# A nanobody against the V-ATPase F subunit

The surface this nanobody covers is an exposed, hydrophobic β-strand and an adjacent helix rich in glutamate. It belongs to the F subunit of a vacuolar H+-transporting two-sector ATPase from Pseudomonadota. Every structure here is a prediction, and every binding outcome is inferred from those structures without any measurement.

Target sequence: MQAVAFIGDELSATGFRLAGAAVFIVPPSEAGEALETARAESELVLIAAAHARTVSADLLDEALRSVRPLTVVVEDVLSRQPPPDLELEMRRALGVEIA

Starting nanobody: QVQLVESGGGPVEAGGSLRLSCAASGRTSGIRFMAWFRQAPGKEREFLSVLDLKKDTTSIADSVKGRFTMSRDPAKITVYLQMNGLKPEDTAVYYCAATTQWFSPKQVSPSLFDDWGQGTQVTVSS

Co-folded model of the target and the binder:
């Protein structure tokens, strides 16, 4: 059982991967299978909003109502306005030095 | 980074068997899938088999089903490809590959894998 899983695109997953989350980098069309798999393996599942929109209503409702594992829909802040610390971590991971 | 080292290749007569090994070292704790591919001269890399290290399940390409089997050593990050009933058309460089990301096993391609071994030559004589 892993502690945290993140489902989303590669850019959004970068910070979660660095923090130790298991990453499910999939197109939104595969989000349902990714969500089912992540829920079986993790205590907390984070799913990007774009991916959550493509999951069947029944599966998503079950995931959000469940207390074990917990599932949280997260906004894709990275593709619009990433937090400064996340932006800094992304640049370091790509080998670009910044203050 | 993950280092992958294949071994066990070499010449073999048609109908014979070989067992390939791939040992992973370095940052291996995050590896989700390991796979075998092969590349014959002038051809693209062909998917053979993939192992989900977390679920301990395998999938194998139809072209080698019944002849090739993938397995792992539970004590270390080492995977094997048992190849039986070898044919001259199995002659190729065999590669081990690994990735940390999950993907749906519906369609496995080389682009899904981040780390690759150097390859081991298998040559099947008639």
């Amino acid at each position: 059982m892993q502690a945290v899983a993140f489902i989303g695109d590669e850019l959004s997953a970068t910070g979660f991967r660095l923090a130790g989350a298991a990453v499910f980098i999939v197109p939104p069309s595969e989000a349902g299978e990714a969500l089912e798999t992540a829920r079986a393996e993790s205590e907390l599942v984070l799913i990007a909003a774009a991916h959550a929109r493509t999951v069947s209503a029944d599966l998503l409702d079950e995931a959000l109502r469940s207390v074990r594992p917990l599932t949280v829909v997260v906004e894709d802040v990275l593709s619009r306005q990433p937090p400064p610390d996340l932006e800094l971590e992304m640049r370091r991971a790509l080998g670009v030095e910044i203050a | 980074q993950v280092q992958l080292v294949e071994s066990g290749g070499g010449p073999v007569e048609a109908g014979g068997s070989l067992r390939l090994s791939c040992a992973a070292s370095g940052r291996t704790s995050g590896i989700r899938f390991m796979a075998w591919f092969r590349q014959a001269p002038g051809k693209e890399r062909e998917f053979l088999s993939v192992l989900d290290l977390k679920k301990d399940t395998t999938s194998i390409a139809d072209s080698v089903k019944g002849r090739f089997t993938m397995s792992r050593d539970p004590a270390k990050i080492t995977v094997y490809l048992q190849m039986n009933g070898l044919k001259p058309e199995d002659t190729a460089v065999y590669y081990c590959a690994a990735t940390t990301q999950w993907f749906s096993p519906k369609q496995v391609s080389p682009s899904l894998f981040d780390d690759w071994g150097q390859g081991t030559q298998v040559t099947v004589s008639s």

Residues are numbered sequentially along each chain, with no antibody numbering scheme. In the starting model, binder W102 in CDR3 makes a backbone-to-backbone hydrogen bond with target V23 and lies against target F24, V26, E33, A34 and T37. Binder S104 hydrogen-bonds to target E33. Binder R32 in CDR1 forms a salt bridge with target E41, and binder K54 in CDR2 rests against the same glutamate.

All mutations are in the binder. Each candidate is built on the running best and compared with it.

## 1. S109K

S109 sits in CDR3 and has no lasting contact with the target. In simulations of the complex, the S109K variant is predicted to bind about as favorably as the running best. The lysine finds no partner either, which probably explains the tie. The starting design stays.

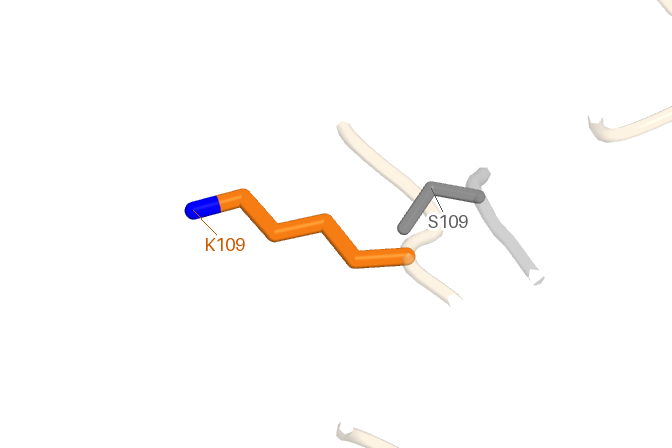
S109K, with no target residue near enough to draw; close-ups show the old side chain in gray, the new one in orange and target residues in blue. In every panel, a dashed line is a polar contact in that particular model; the text goes by what most predictions agree on, which may be fewer bonds.

## 2. Q101L + K106E

In CDR3, Q101 brushes target R17, V23 and I25, while K106 grazes target E33. The pair is predicted to render the binder far less potent and is dropped. No reliable binding geometry emerges. A glutamate near target E33 could be repelled, but the two mutations cannot be separated here.

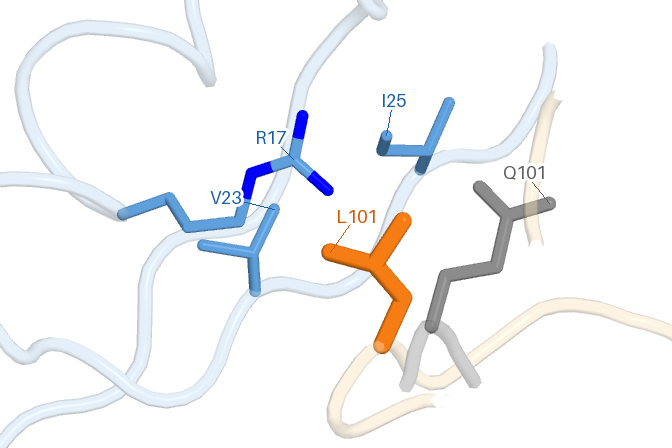
Q101L beside target R17, V23 and I25.

## 3. S104E

The CDR3 residue S104 hydrogen-bonds to target E33. Relative to the running best, S104E seems in the models to strongly disfavor complex formation, so serine stays. The variant cannot be placed with confidence. A small hydroxyl has become a larger, negative group next to target glutamates, making repulsion and crowding plausible causes.

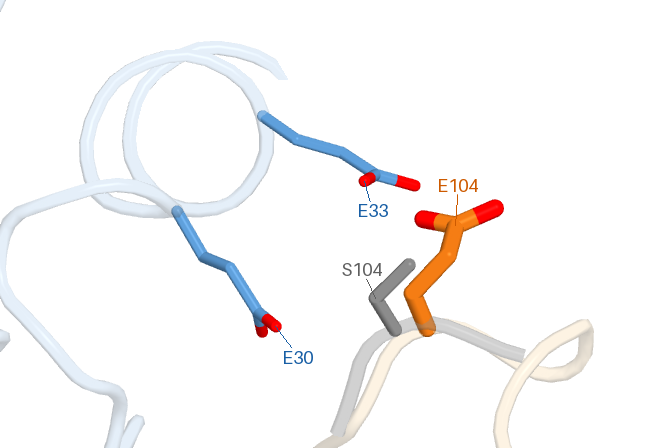
S104E laid onto the earlier design's pose, with target E30 and E33.

## 4. K106G

K106 makes only glancing contact with target E33. K106G yields a binder predicted to grip the target less firmly than the running best, and it is set aside. Its position on the target is uncertain. The lysine's charge may help near this acidic helix even without close contact, and glycine may also loosen CDR3.

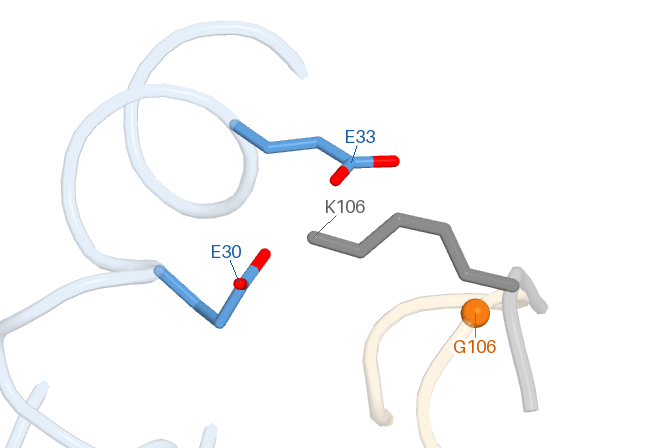
K106G near target E30 and E33.

## 5. T100D

T100, in CDR3, just reaches target R17. The T100D variant shows a predicted gain in affinity and becomes the running best. The aspartate forms a salt bridge with target R17. A negative charge suits this basic spot, and turning a marginal contact into an ion pair likely accounts for the gain.

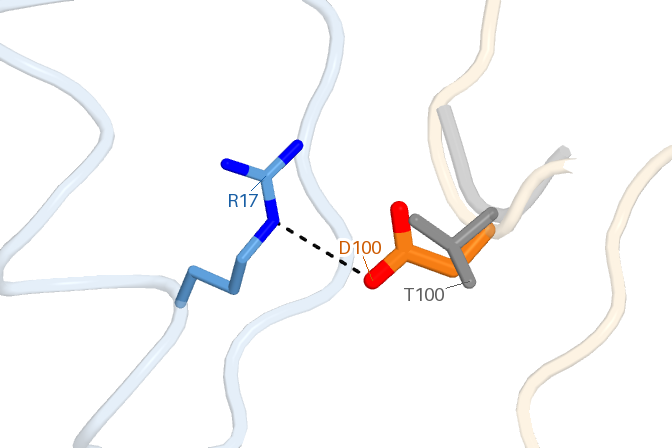
T100D with target R17.

## 6. W102Y

W102 bonds through its backbone to target V23 and packs against target F24, V26, E33, A34 and T37. In simulations, the W102Y variant is predicted to bind far less favorably than the running best and has no dependable pose. With its present neighbors, the loop may rely on the broad indole ring to bridge strand and helix. Tryptophan is retained.

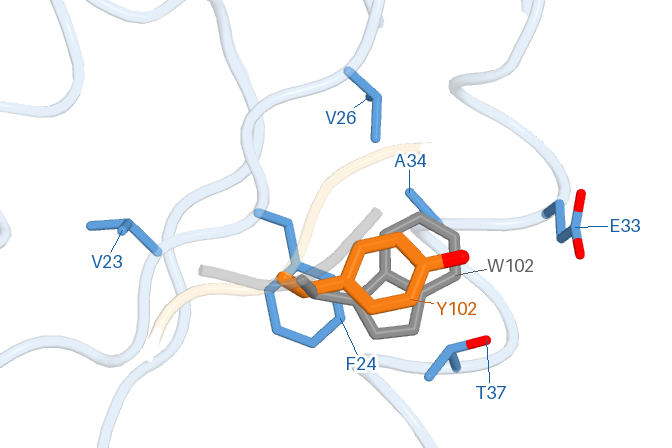
W102Y with target V23, F24, V26, E33, A34 and T37.

## 7. Q101L

In the running best, Q101 lies against target I25. Q101L is predicted to render the binder less potent and is not kept.

The leucine packs against target R17, V23 and I25. Binder K55 gains a hydrogen bond to target T37, and binder D114 a salt bridge with target R17. Meanwhile, binder W102 loses its packing on target T37, and binder S104 switches its hydrogen bond from target E33 to E30. The loop appears to shift, perhaps at the tryptophan's expense, but the contacts do not clearly explain the loss.

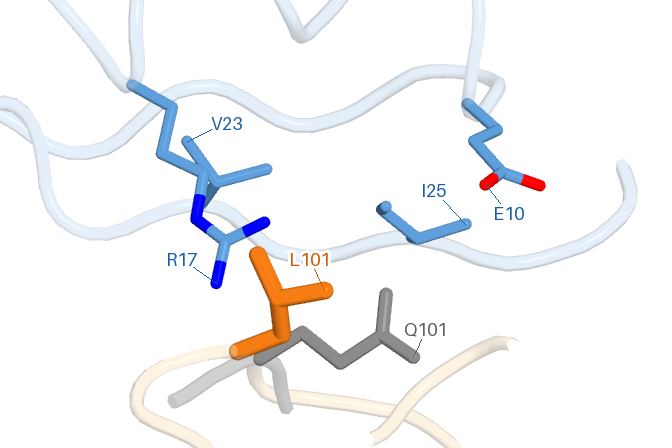
Q101L with target E10, R17, V23 and I25.

## 8. G30R

G30, in CDR1, has no stable contact with the target. Relative to the running best, G30R seems to favor complex formation in the models, and it is carried forward. The arginine hydrogen-bonds to the backbone of target A21, although it also comes close to the like charge of target R17. The added reach and hydrogen bond presumably outweigh that repulsion.

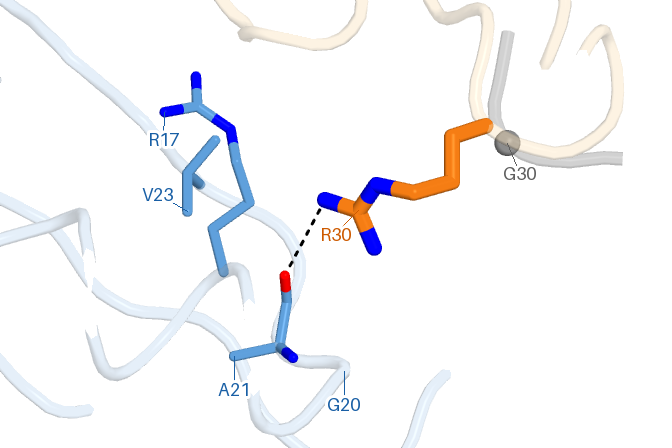
G30R with target R17, G20, A21 and V23.

## 9. R32D + W102Y + F103I

R32 forms the salt bridge with target E41, W102 spans the target's strand and helix, and F103 in CDR3 skims target V26. Together, the mutations yield a binder expected to grip much less firmly than the running best, and they are discarded. The model settles on no trustworthy arrangement. R32D puts an acid opposite an acid, but W102Y alone has already caused a similar setback, so the blame cannot be assigned.

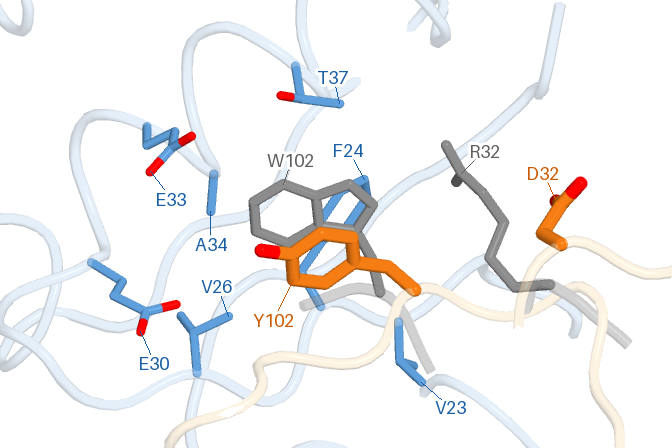
W102Y and R32D with target residues including V23, F24, V26 and T37.

## 10. W102Y

This mutation is now tried alone on the design carrying R30, where W102 keeps its backbone bond to target V23 and its packing across strand and helix. The result is a large predicted loss of affinity, again without a well-defined complex. The CDR1 arginine apparently does not make up for the smaller ring, and the running best is unchanged.

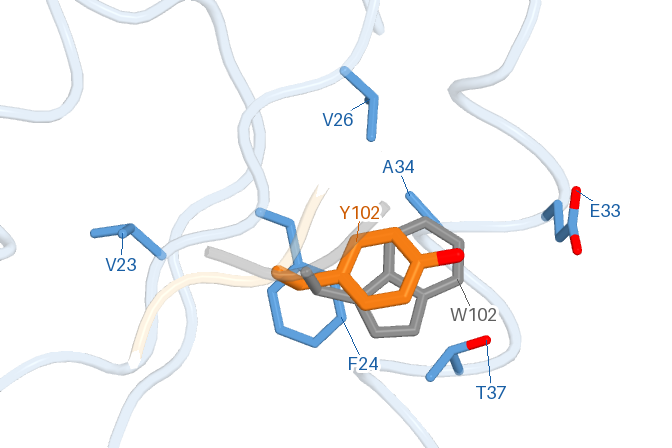
W102Y against target V23, F24, V26, E33, A34 and T37.

## 11. S109K

S109 still makes no persistent target contact. In simulations, the S109K variant is expected to bind about as favorably as the running best and is not adopted. The lysine also stays clear of the target, so its charge probably has little to act on.

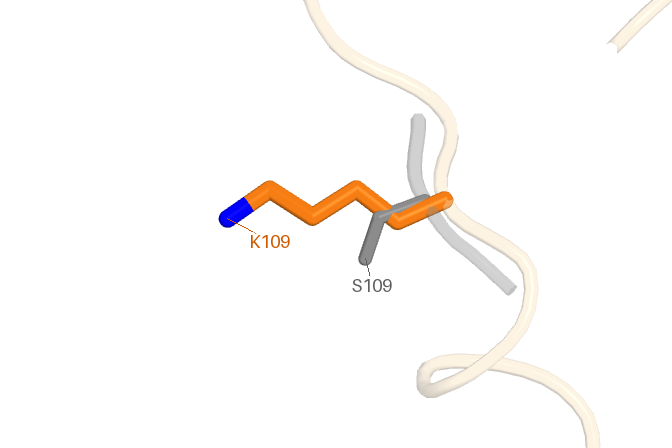
S109K, with no target residue close enough to be shown.

## 12. D100E

D100 holds a salt bridge with target R17. D100E is predicted to render the binder less potent, so aspartate stays. The glutamate only grazes the arginine, and the bridge is gone. Since the charge is the same, the extra methylene probably carries the carboxylate out of position.

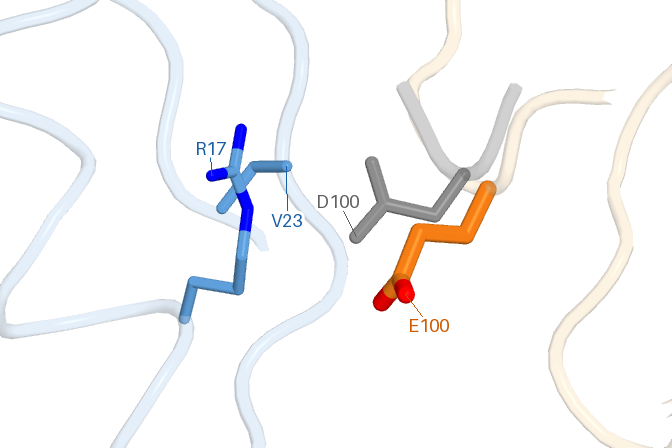
D100E with target R17 and V23.

## 13. Q101I + W102Y + P110E

Q101 rests on target I25. W102 has its backbone bond to target V23 and its packing on strand and helix, while P110 in CDR3 has no regular target contact. Relative to the running best, the combination seems to favor complex formation in the models, and all three mutations are carried forward.

I101 packs against target R17, V23 and I25. Y102 now makes backbone hydrogen bonds with both target V23 and I25, and keeps the packing on target F24 and V26. E110 stays off the target. Binder K55 gains packing and a hydrogen bond at target T37, binder K54 loses its packing on target E41, and binder S104 trades target E33 for E30.

Isoleucine is β-branched and favors an extended backbone, so it may help CDR3 pair with the target strand in a way that accommodates tyrosine. Removing the proline could also reshape the loop. No mutation can be credited alone, but the effect of W102Y evidently depends on its context.

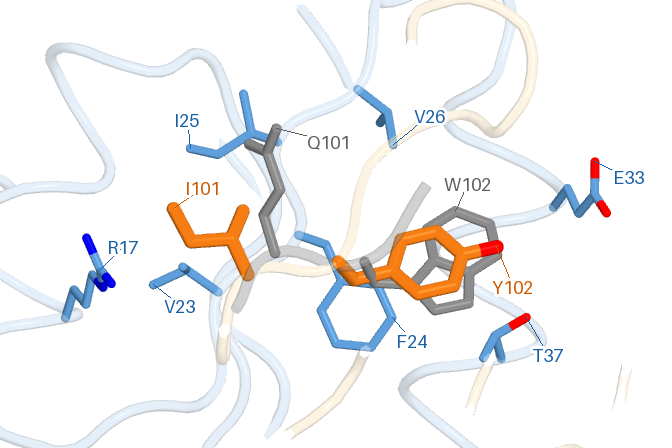
W102Y and Q101I with target residues including R17, V23, F24, I25 and V26.

## 14. K55R

K55, in CDR2, packs against target T37 and hydrogen-bonds to it. K55R yields a binder predicted to grip less firmly than the running best, so lysine remains. Arginine makes the same contacts, which leaves the loss unexplained, though its bulkier tip may fit less comfortably.

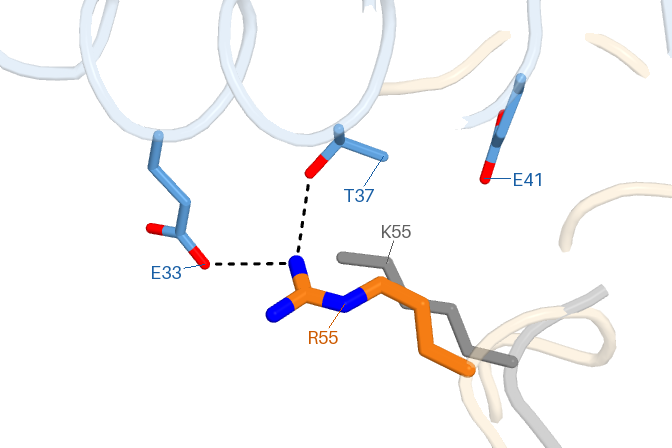
K55R with target E33, T37 and E41.

## 15. F103I

F103 lightly touches target I25 and V26. The F103I variant brings a predicted gain in affinity and becomes the running best.

Isoleucine touches the same residues just as lightly, and the changes appear elsewhere. Binder Y102 gains packing on target T37, binder L112 settles against target E10 and I25, and binder R30 loses a hydrogen bond to the backbone of target G20. The benefit is probably indirect, with a smaller, β-branched residue letting CDR3 sit more snugly.

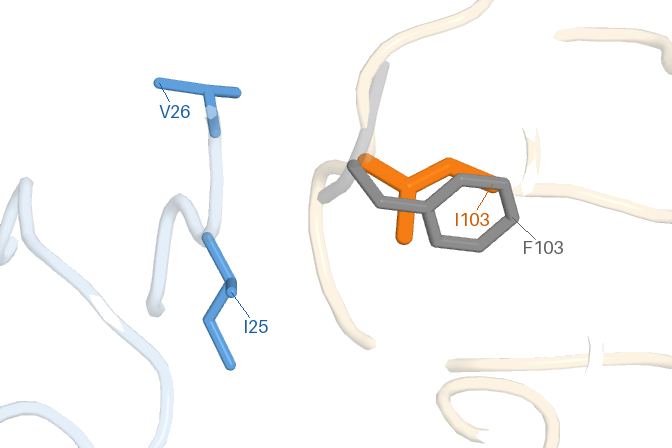
F103I beside target I25 and V26.

## 16. L112Y

L112, late in CDR3, packs against target E10 and I25. In simulations, the L112Y variant is predicted to bind less favorably than the running best and is not kept. Tyrosine has the same partners, so the contacts offer no clear cause. A compact aliphatic group may simply fit here better than a rigid ring.

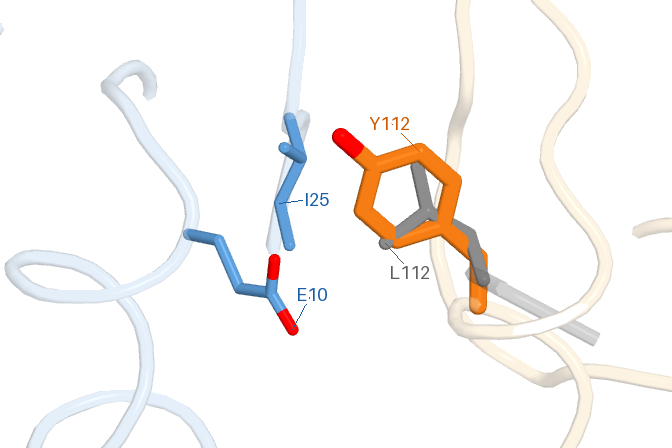
L112Y with target E10 and I25.

## 17. Y102F

Y102 pairs its backbone with target V23 and I25 and packs against target F24, V26 and T37. Y102F is predicted to render the binder neither more nor less potent, and tyrosine stays. Phenylalanine preserves all these contacts, suggesting that the ring and backbone do the work and the hydroxyl adds little.

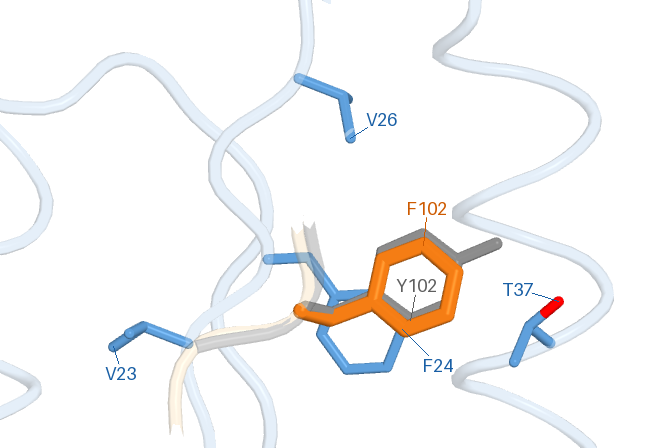
Y102F with target V23, F24, V26 and T37.

## 18. P105I + S109K

In CDR3, P105 grazes target E30, while S109 has no sustained contact. Relative to the running best, the pair seems to favor complex formation in the models, and both mutations are kept.

Neither new side chain makes a steady contact, so direct interactions do not explain the gain. S109K alone was neutral on earlier designs, which hints that replacing the proline relaxes the loop, but P105I is never tried alone.

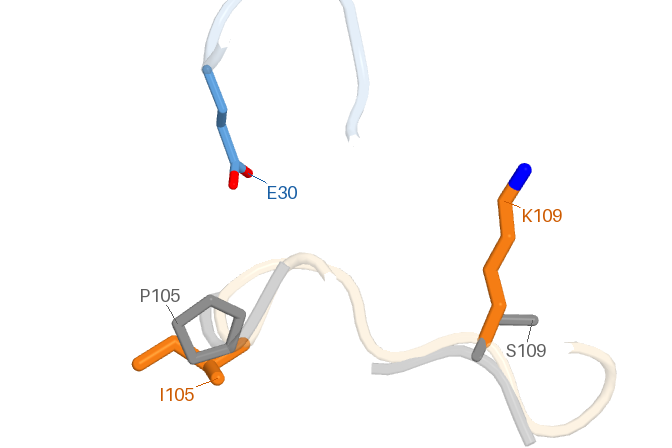
P105I and S109K, with target E30.

## 19. D100K + S104N

D100 forms the salt bridge with target R17, and S104 packs against target P27 while hydrogen-bonding to target E30. The pair yields a binder predicted to grip far less firmly than the running best, and it is dropped. No convincing pose is found. Lysine would face a like charge at target R17, and asparagine may crowd the serine's site, but their shares are unknown.

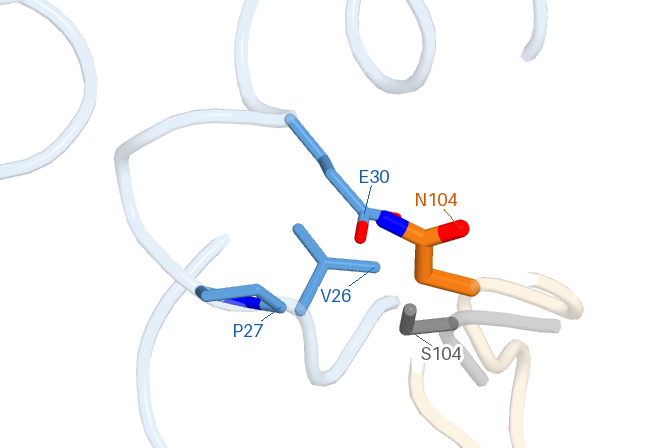
S104N laid onto the earlier design's pose, with target V26, P27 and E30.

## The resulting design

The overall best is candidate 18, which carries G30R + T100D + Q101I + W102Y + F103I + P105I + S109K + P110E. It is predicted to bind far better than the starting nanobody, with a confidently modelled interface.

Final sequence: QVQLVESGGGPVEAGGSLRLSCAASGRTSRIRFMAWFRQAPGKEREFLSVLDLKKDTTSIADSVKGRFTMSRDPAKITVYLQMNGLKPEDTAVYYCAATDIYISIKQVKESLFDDWGQGTQVTVSS

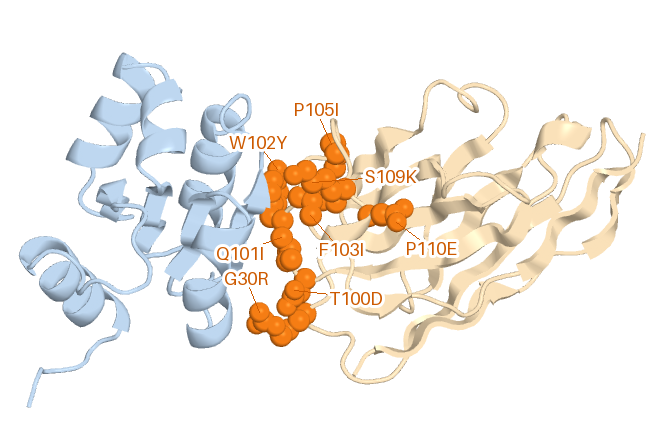
The final complex, with the target in pale blue, the binder in pale orange and side chains that differ from the start as orange spheres.

## What this target wants from a binder

The predictions favor a CDR3 that pairs its backbone with the target strand at V23 and I25. Binder position 102 carries this pairing and lays an aromatic ring on target F24, V26 and T37. Tyrosine and phenylalanine serve equally in the later loop, whereas tryptophan is preferred to tyrosine before Q101I and P110E arrive. Isoleucines at binder positions 101 and 103 flank the ring, and binder L112 covers target E10 and I25.

Around this core, the models favor complementary charges. Binder D100 and D114 pair with target R17, and position 100 prefers the short aspartate. Along the acidic helix, binder R32 and K54 form salt bridges with target E41, binder K106 forms one with target E33, and binder K55 hydrogen-bonds to target T37. The small binder S104 fits against target P27 and bonds to target E30. Arginine at binder position 30 helps when introduced, although it holds no firm contact in the final model.

The predictions argue against an acid at binder position 104, glycine at 106, and the larger replacements D100E, K55R and L112Y. Leucine at 101 also fares poorly in the tryptophan-bearing loop. Charge reversals at 32, 100 and 106 look risky, though each appears only alongside other mutations. Neighboring CDR3 mutations are best judged together, since a residue disfavored in one loop can belong to a better design in another.